# Nanobody mutations at a β-strand surface of MinC

The surface covered by this nanobody is a set of β-strands and adjoining loops on the septum formation inhibitor MinC from Pseudomonadota. It mixes aliphatic and aromatic side chains with polar and charged ones. All structures and binding outcomes here are computed predictions, with no laboratory measurement behind them.

Target sequence: MESARAAGLAAAPDAPPARAEAPAAEVREVVREVVHEVEVVREVPVAGPGTVVVDKPLRSGQQVYARGADLVVMAVVSFGAEVIADGNIHVYAPLRGRAIAGARGNTEARIFSTCLEPQLVSIAGIYRTTETELPDNVRGKPAQVRLDGEKLLFEPLA

Starting nanobody: QVQLVESGGGLVQAGGSLRLSCTASGRTSDIYVTAWFRQAPGKERDRVSAIMHSADTTWYHDSVKGRFTISRDNAKNTVYLQMNSLKPEDTAVYYCAADVNLRDSDGDSYDYWGQGTQVTVSS

Folding the sequences together gives this model.
């Protein structure tokens, strides 16, 4: 594919219709695959990864993968469904299925949900299944998942 | 049920390479994660690498990062471990394991295991 972009995929159904030390450019989130940037005059921002938005429920057997991007899910991720992103994942609904953030090794990726009840969470290939209940302060509540070294931390949101 | 068969082990000189294969049969669509473990004599079994089947998301133990590469060929129901720049301390029996059941929250209890394949790295 394009040499300058991490788009080494076959054309995806909603193909984004189409980058040593990367500067920490400020990139505003965009809805879906269209990149809408607010340019900051002082610095020339490098076009960052987009944000994929899914606003329908995901049922068992369904998968969404935001390649090179963050993923925002506005509806239930049911048991047996799966959401994946190279960046962060936000689920503003019950997360009952599987969530895989930082899928290509971004250890700084996080998973956020307003109702954290997942089957599995993973960040950068470190994963935990949650057959054993999560602590009461995060289970079924607004919470985040982040990596600290090789350990997944589950923390309430404010 | 899932059955796992490892192959590709053997004797190799330090600095050499081997590719291990783990071929799955049975209800292979149930597999969420395939991992490679290794166990040297008198030591506990350690997880070396893993691949999540949904996105081919990979994980590597720090001791093998940059030297080992895990990959998956879904059409062949086979997971590979390419081992480069092998060191004598990589000597172990390597096991393929599959996690098909999310009842265990610690991630160390895999449901199905292969018989193991010996890897010996001579100096």
């Amino acid at each position: 594919m394009e040499s300058a972009r991490a788009a080494g995929l076959a054309a995806a159904p909603d193909a984004p219709p189409a980058r040593a030390e990367a500067p920490a450019a400020e990139v505003r989130e965009v809805v879906r695959e269209v990149v809408h940037e607010v340019e900051v005059v002082r610095e020339v921002p490098v076009a960052g990864p987009g944000t994929v938005v899914v606003d329908k429920p995901l049922r068992s057997g369904q998968q969404v993968y935001a390649r090179g991007a963050d993923l925002v899910v506005m509806a239930v991720v049911s048991f047996g469904a799966e959401v994946i992103a190279d960046g962060n994942i936000h689920v503003y609904a019950p997360l009952r299925g599987r969530a895989i953030a930082g899928a290509r090794g971004n250890t700084e990726a996080r998973i956020f949900s307003t109702c954290l009840e997942p089957q599995l969470v993973s960040i950068a290939g470190i994963y935990r299944t949650t057959e054993t209940e999560l602590p009461d302060n995060v289970r079924g509540k607004p919470a985040q998942v982040r990596l600290d070294g090789e350990k997944l931390l589950f923390e309430p949101l404010a | 049920q899932v059955q796992l068969v490892e192959s590709g082990g053997g004797l190799v000189q330090a600095g050499g390479s081997l590719r291990l294969s783990c071929t799955a049969s049975g209800r292979t669509s149930d597999i969420y994660v395939t991992a490679w473990f290794r166990q040297a004599p008198g030591k506990e079994r350690d997880r070396v690498s893993a691949i999540m089947h949904s996105a081919d998301t990979t994980w590597y133990h720090d001791s093998v990062k940059g030297r080992f590469t895990i990959s998956r060929d879904n059409a062949k129901n086979t997971v590979y471990l390419q081992m480069n720049s092998l060191k004598p301390e990589d000597t172990a029996v390597y096991y393929c394991a599959a996690d098909v059941n999310l009842r265990d929250s610690d991630g160390d209890s895999y449901d199905y295991w292969g018989q193991g394949t010996q890897v010996t790295v001579s100096s």

Numbering runs sequentially along each chain, without an antibody scheme. Each trial mutates the incumbent, the best nanobody so far, and is compared with it.

## Trial 1: tyrosine in place of Thr57

This CDR2 mutation comes out behind in the prediction and is discarded. It puts an aromatic ring where a small polar side chain stood, but neither design docks with confidence, so contacts offer no explanation.

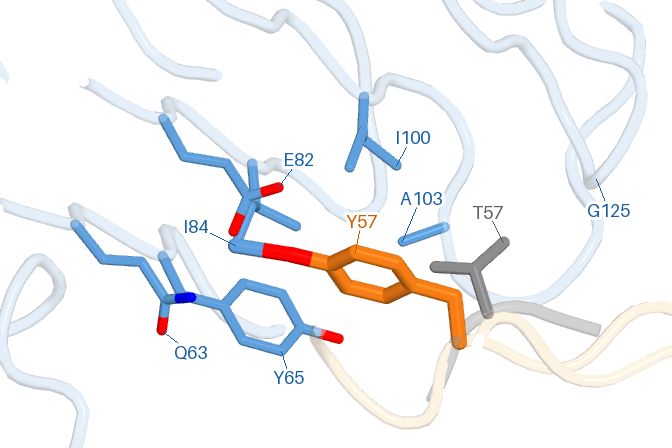
Tyrosine in place of Thr57 near target Ile100 and Ala103, with the old side chain gray, the new one orange and target residues blue. The close-ups each come from a single predicted structure, whose polar contacts are dashed; the text counts only contacts that most of the models share.

## Trial 2: lysine in place of Leu102, asparagine in place of Arg103

Computed binding goes down with this CDR3 pair, and the starting design stays. A hydrophobic side chain is lost and a positive charge moves one position. Without a reliable pose, the cause remains open.

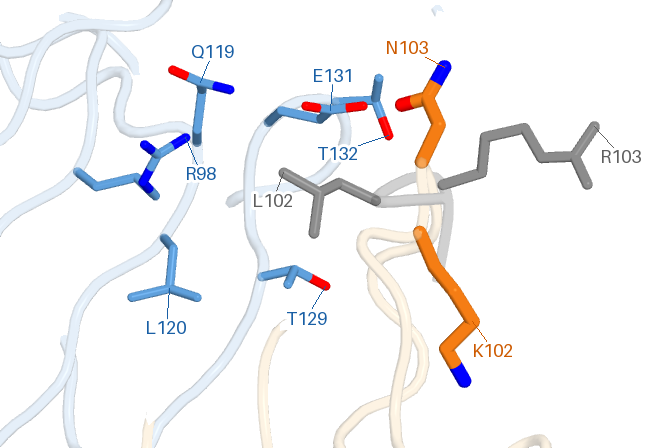
Lysine in place of Leu102 and asparagine in place of Arg103, with target Leu120, Thr129 and Glu131.

## Trial 3: glycine in place of Asp104

The predicted effect of this CDR3 mutation is strongly positive, and the variant becomes the incumbent. A credible pose emerges, in which Gly104 grazes target Thr129. So light a contact hardly explains the gain. Glycine may let the loop bend more freely, and removing the acid may ease repulsion from target Glu131.

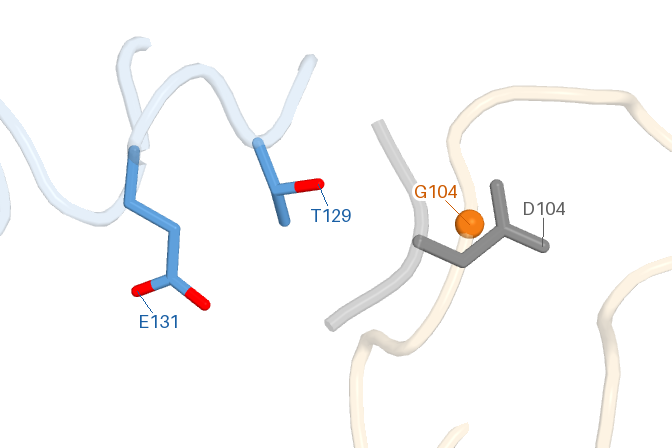
Glycine in place of Asp104, with target Thr129 and Glu131.

## Trial 4: lysine in place of Ser105

Computed binding is essentially unchanged by this CDR3 mutation, which is not kept. The serine only brushes target Arg128 and Glu133, and the lysine finds no stable partner, suggesting that this side chain contributes little.

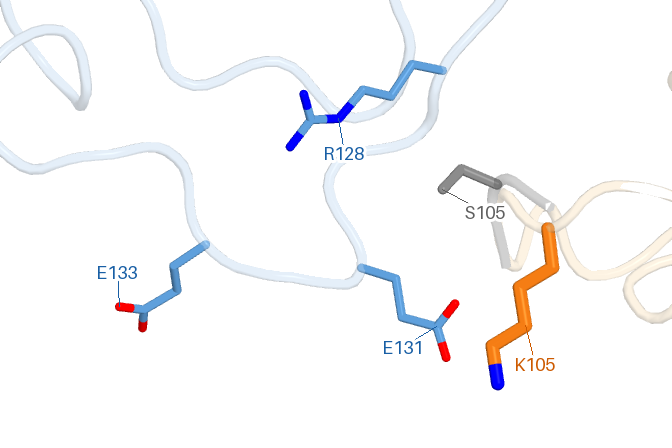
Lysine in place of Ser105, with target Arg128, Glu131 and Glu133.

## Trial 5: glycine in place of Thr58, aspartate in place of Ser105

This variant is predicted to bind more weakly and is dropped. In CDR2, Thr58 skims target Ala103, Ala124 and Gly125, whereas glycine reaches only Ala124. In CDR3, Asp105 trades the serine's faint contacts for equally faint ones with target Thr129 and Thr132. Binder Tyr32 gains a hydrogen bond to target Arg98, so the contacts give no clear reason for the decline.

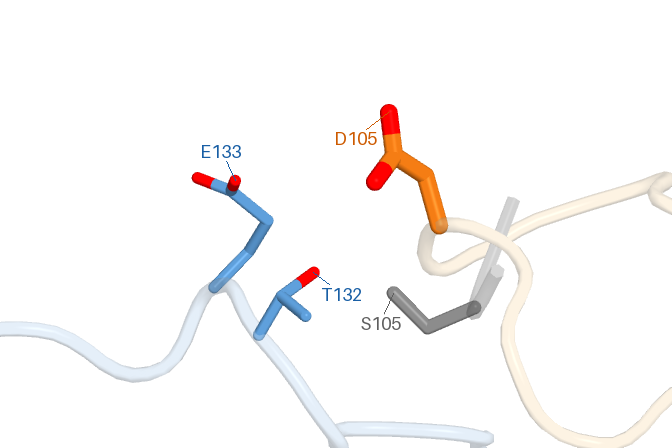
Aspartate in place of Ser105, with target Thr132 and Glu133 and the old binder overlaid on the new pose.

## Trial 6: valine in place of Thr57, glycine in place of Asp106

The pair comes out ahead in the prediction, and both mutations are carried forward. Valine gives up threonine's hydrogen bond to the backbone of target Ala103 but still rests against that residue, a plausible fit for a nonpolar side chain of similar shape. In CDR3, Gly106 grazes target Tyr127, where the aspartate had no lasting contact.

Binder Tyr32 and Ser54 gain hydrogen bonds to target Arg98 and Gln63, respectively, while binder Met52 leaves target Ser122 and binder Ala55 leaves target Ile84. Neither mutation can be credited alone.

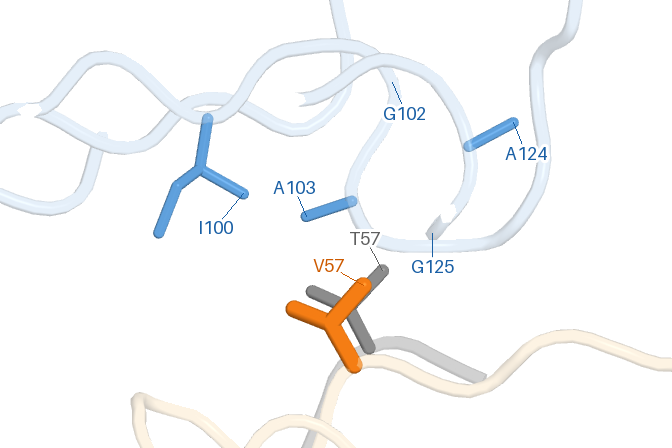
Valine in place of Thr57, with target Ile100, Ala103 and Gly125.

## Trial 7: asparagine in place of Ser54, methionine in place of Trp59

The predicted effect of these CDR2 mutations is negative, so the incumbent stands. Ser54 hydrogen-bonds to target Gln63 and Glu82, while the larger asparagine engages only Glu82. Methionine lies against target Gly125 and Ile126, as tryptophan does. Binder Val57 gains contact with target Ile100, but binder Tyr32 loses its bond to Arg98. A thinner polar network or the missing indole ring could be responsible.

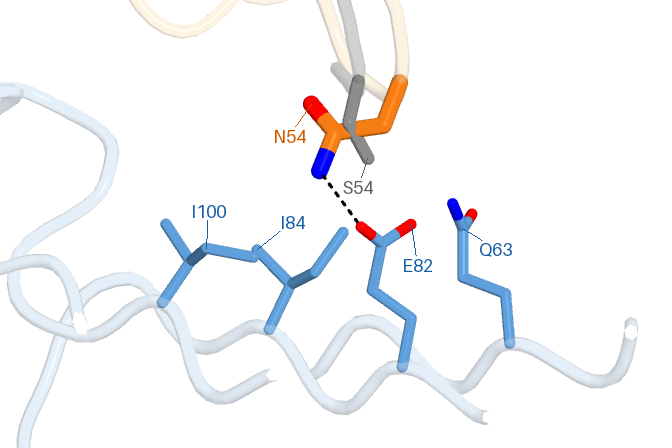
Asparagine in place of Ser54, with target Gln63 and Glu82.

## Trial 8: tryptophan in place of Val57, alanine in place of Leu102

Computed binding goes down sharply, and the pair is rejected. In the incumbent, Val57 sits against target Ala103, while Leu102 packs against target Leu120 and Thr129 and hydrogen-bonds to the latter through its backbone. The variant has no dependable pose. Tryptophan may crowd its site, and alanine may leave a hydrophobic gap.

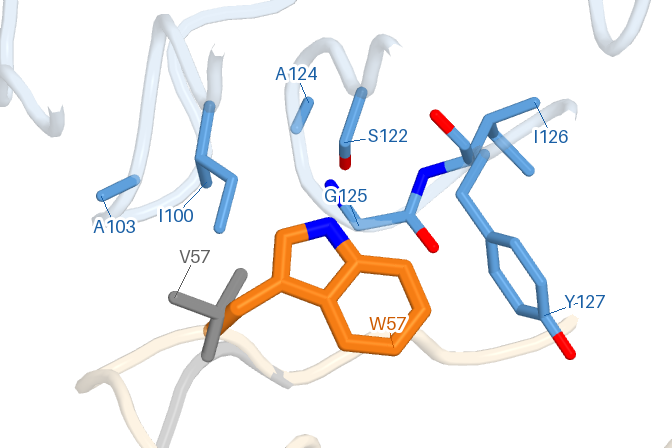
Tryptophan in place of Val57, laid onto the earlier pose, with target Ile100, Ala103 and Gly125.

## Trial 9: leucine in place of Met52

This CDR2 variant is predicted to bind more weakly and is set aside. Methionine spans target Ile100 and Tyr127, but leucine touches only Ile100. The Tyr32 and Ser54 bonds to target Arg98 and Gln63 disappear, as does the packing of binder Leu102 against target Leu120. Methionine's longer, unbranched chain probably seats the loops better.

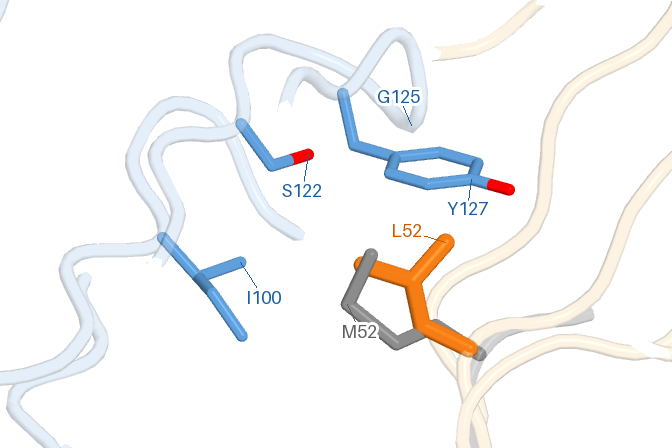
Leucine in place of Met52, with target Ile100, Ser122 and Tyr127.

## Trial 10: aspartate in place of Ser54, asparagine in place of Ala55

These CDR2 mutations come out far behind in the prediction and are not retained. The incumbent's Ser54 bonds to target Gln63 and Glu82, and its Ala55 lies against target Tyr65, but the variant cannot be placed confidently. Aspartate would probably repel Glu82, and asparagine may be too large or polar beside Tyr65.

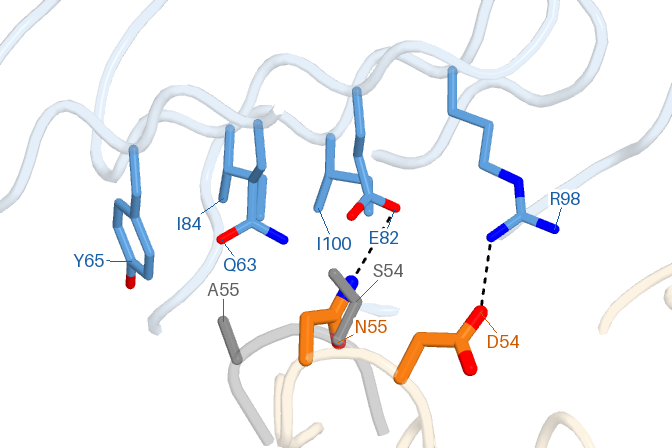
Aspartate in place of Ser54 and asparagine in place of Ala55, with target Gln63, Tyr65 and Glu82.

## Trial 11: threonine in place of Val57, serine in place of Gly104

The predicted effect is negative, leaving the incumbent in place. Threonine recovers its bond to the target Ala103 backbone. Gly104 in the incumbent makes a backbone hydrogen bond to target Thr129, whereas serine merely brushes Thr129 and Glu131.

Binder Met52 gains target Leu120 and Ser122, but the Ser54 bond to Gln63 and the Leu102 contact with Leu120 are lost. Binder Asp62 also approaches the like-charged target Glu150. The result fits a preference for glycine at 104 without isolating it.

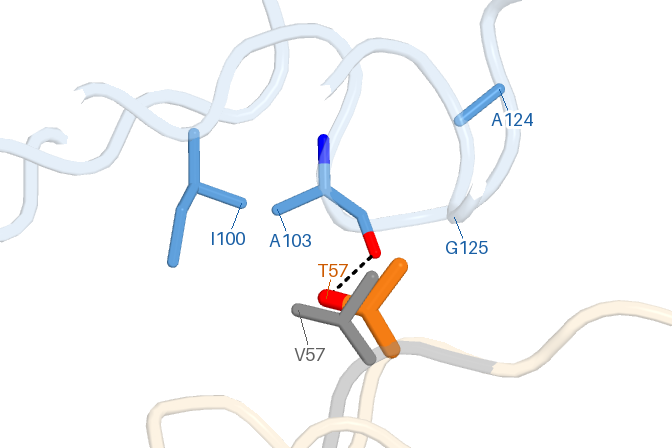
Threonine in place of Val57, with target Ile100, Ala103 and Gly125.

## Trial 12: lysine in place of Ser105, glutamine in place of Gly107

With this CDR3 pair the nanobody is predicted to bind far more tightly, and it becomes the incumbent. Where glycine had no stable contact, Gln107 packs against target Ile126, Arg128 and Leu152 and hydrogen-bonds to the backbones of Glu150 and Leu152. Lys105 only grazes target Thr129, much as serine grazed Tyr127 and Arg128.

Binder Met52 moves from target Tyr127 to Leu120 and Ser122, binder Asp99 settles against Tyr127, and Leu102 loses its backbone bond to Thr129. Lysine alone was neutral in an earlier background, so glutamine is the likelier source of the gain.

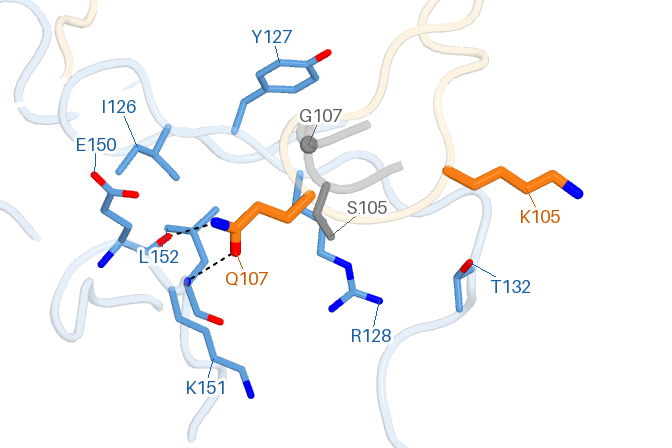
Glutamine in place of Gly107 and lysine in place of Ser105, with target Ile126, Arg128, Glu150 and Leu152 and the old binder overlaid.

## Trial 13: aspartate in place of Gly106, glycine in place of Gln107

Computed binding goes down steeply, and both mutations are discarded. The glutamine's contacts vanish, and Asp106 brushes only target Thr132, where glycine also skims Tyr127, Arg128 and Thr129. The pose shifts: binder Arg103 meets target Glu131 and Lys105 forms a backbone bond to Thr129, but Met52 and Asp99 lose their recently gained contacts. This supports an anchoring role for Gln107, although the aspartate may share the blame.

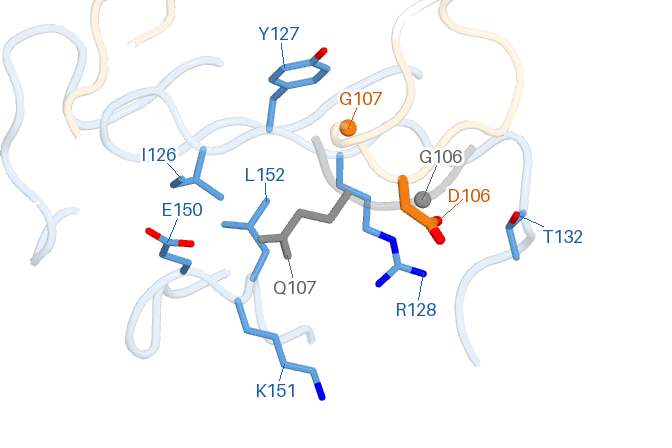
Glycine in place of Gln107 and aspartate in place of Gly106, with target Arg128, Thr132 and Leu152.

## Trial 14: alanine in place of Val57, phenylalanine in place of Tyr110

This pair comes out far behind in the prediction and is dropped. Val57 now touches target Ile100 and Ala103, but alanine reaches only Ala103. In CDR3, phenylalanine preserves tyrosine's packing against target Tyr127. Binder Ala55 regains target Ile84, while Ser54 loses Gln63. Reduced hydrophobic contact is a plausible cause, though the missing tyrosine hydroxyl may also matter.

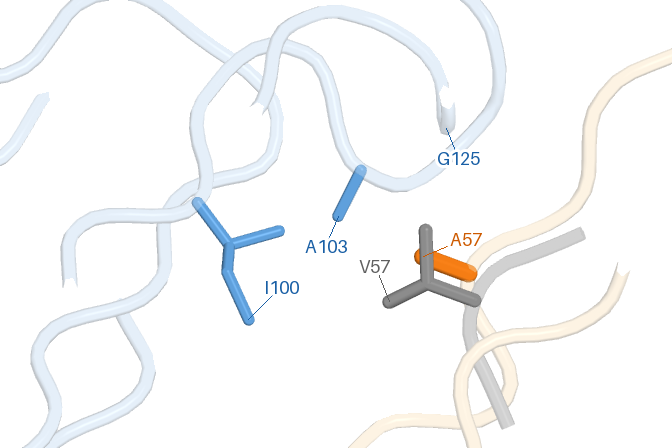
Alanine in place of Val57, with target Ile100, Ala103 and Gly125.

## Trial 15: valine in place of Tyr110

The predicted effect is strongly negative, and the tyrosine stays. Valine fails to maintain its contact with target Tyr127, and the pose shifts. Binder Met52 trades target Leu120 for Tyr127, while binder Asp99 and Leu102 lose their packing against Tyr127 and Thr129, respectively. The aromatic ring appears to help hold CDR3 in position.

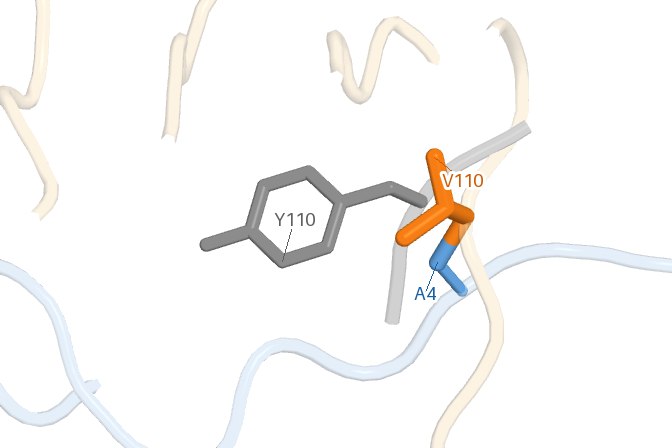
Valine in place of Tyr110, with target Ala4 and the old binder overlaid on the new pose.

## The resulting nanobody

The best design is that of trial 12, which differs from the start by Val57, Gly104, Lys105, Gly106 and Gln107. Its modelled interface is confident, and it is predicted to bind far more tightly than the starting nanobody.

Final sequence: QVQLVESGGGLVQAGGSLRLSCTASGRTSDIYVTAWFRQAPGKERDRVSAIMHSADVTWYHDSVKGRFTISRDNAKNTVYLQMNSLKPEDTAVYYCAADVNLRGKGQDSYDYWGQGTQVTVSS

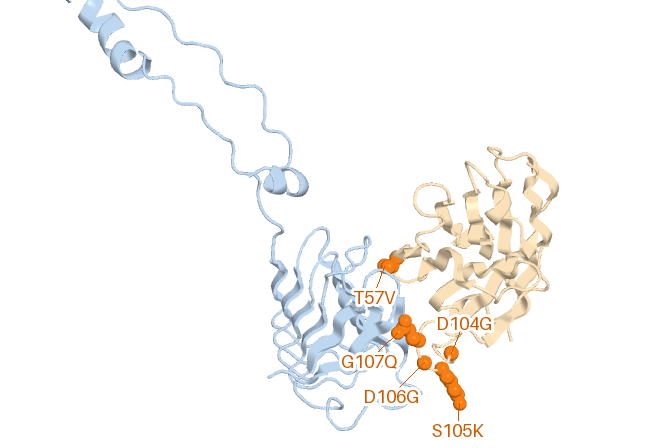
The final complex, with the target pale blue, the binder pale orange and side chains that differ from the start as orange spheres.

## What the predictions favor against MinC

The predictions favor a CDR3 that lies along the target strand containing Tyr127. Binder Asp99, Asp108 and Ser109 hydrogen-bond to that residue, while Val33 and the aromatic Tyr110 pack against it. Position 107 suits glutamine, long enough to pack against target Ile126 and offer its amide to the Glu150 and Leu152 backbones. Glycine is favored at 104, and less certainly at 106, while 105 appears to tolerate serine or lysine.

The target's nonpolar patches are best matched by flexible Met52 and compact Val57 at Ile100, Leu102 at Leu120, Ala55 at Tyr65, and Trp59 over Gly125 and Ile126. Its polar edge of Gln63, Glu82 and Arg98 is served by the hydroxyls of binder Ser54 and Tyr32.

Single mutations argue against aspartate at 104, leucine at 52, valine at 110 and, in the starting background, tyrosine at 57. Paired mutations suggest, less firmly, avoiding an acid or amide at 54, tryptophan or alanine at 57, a small or charged residue at 102, and the loss of the side chain at 107.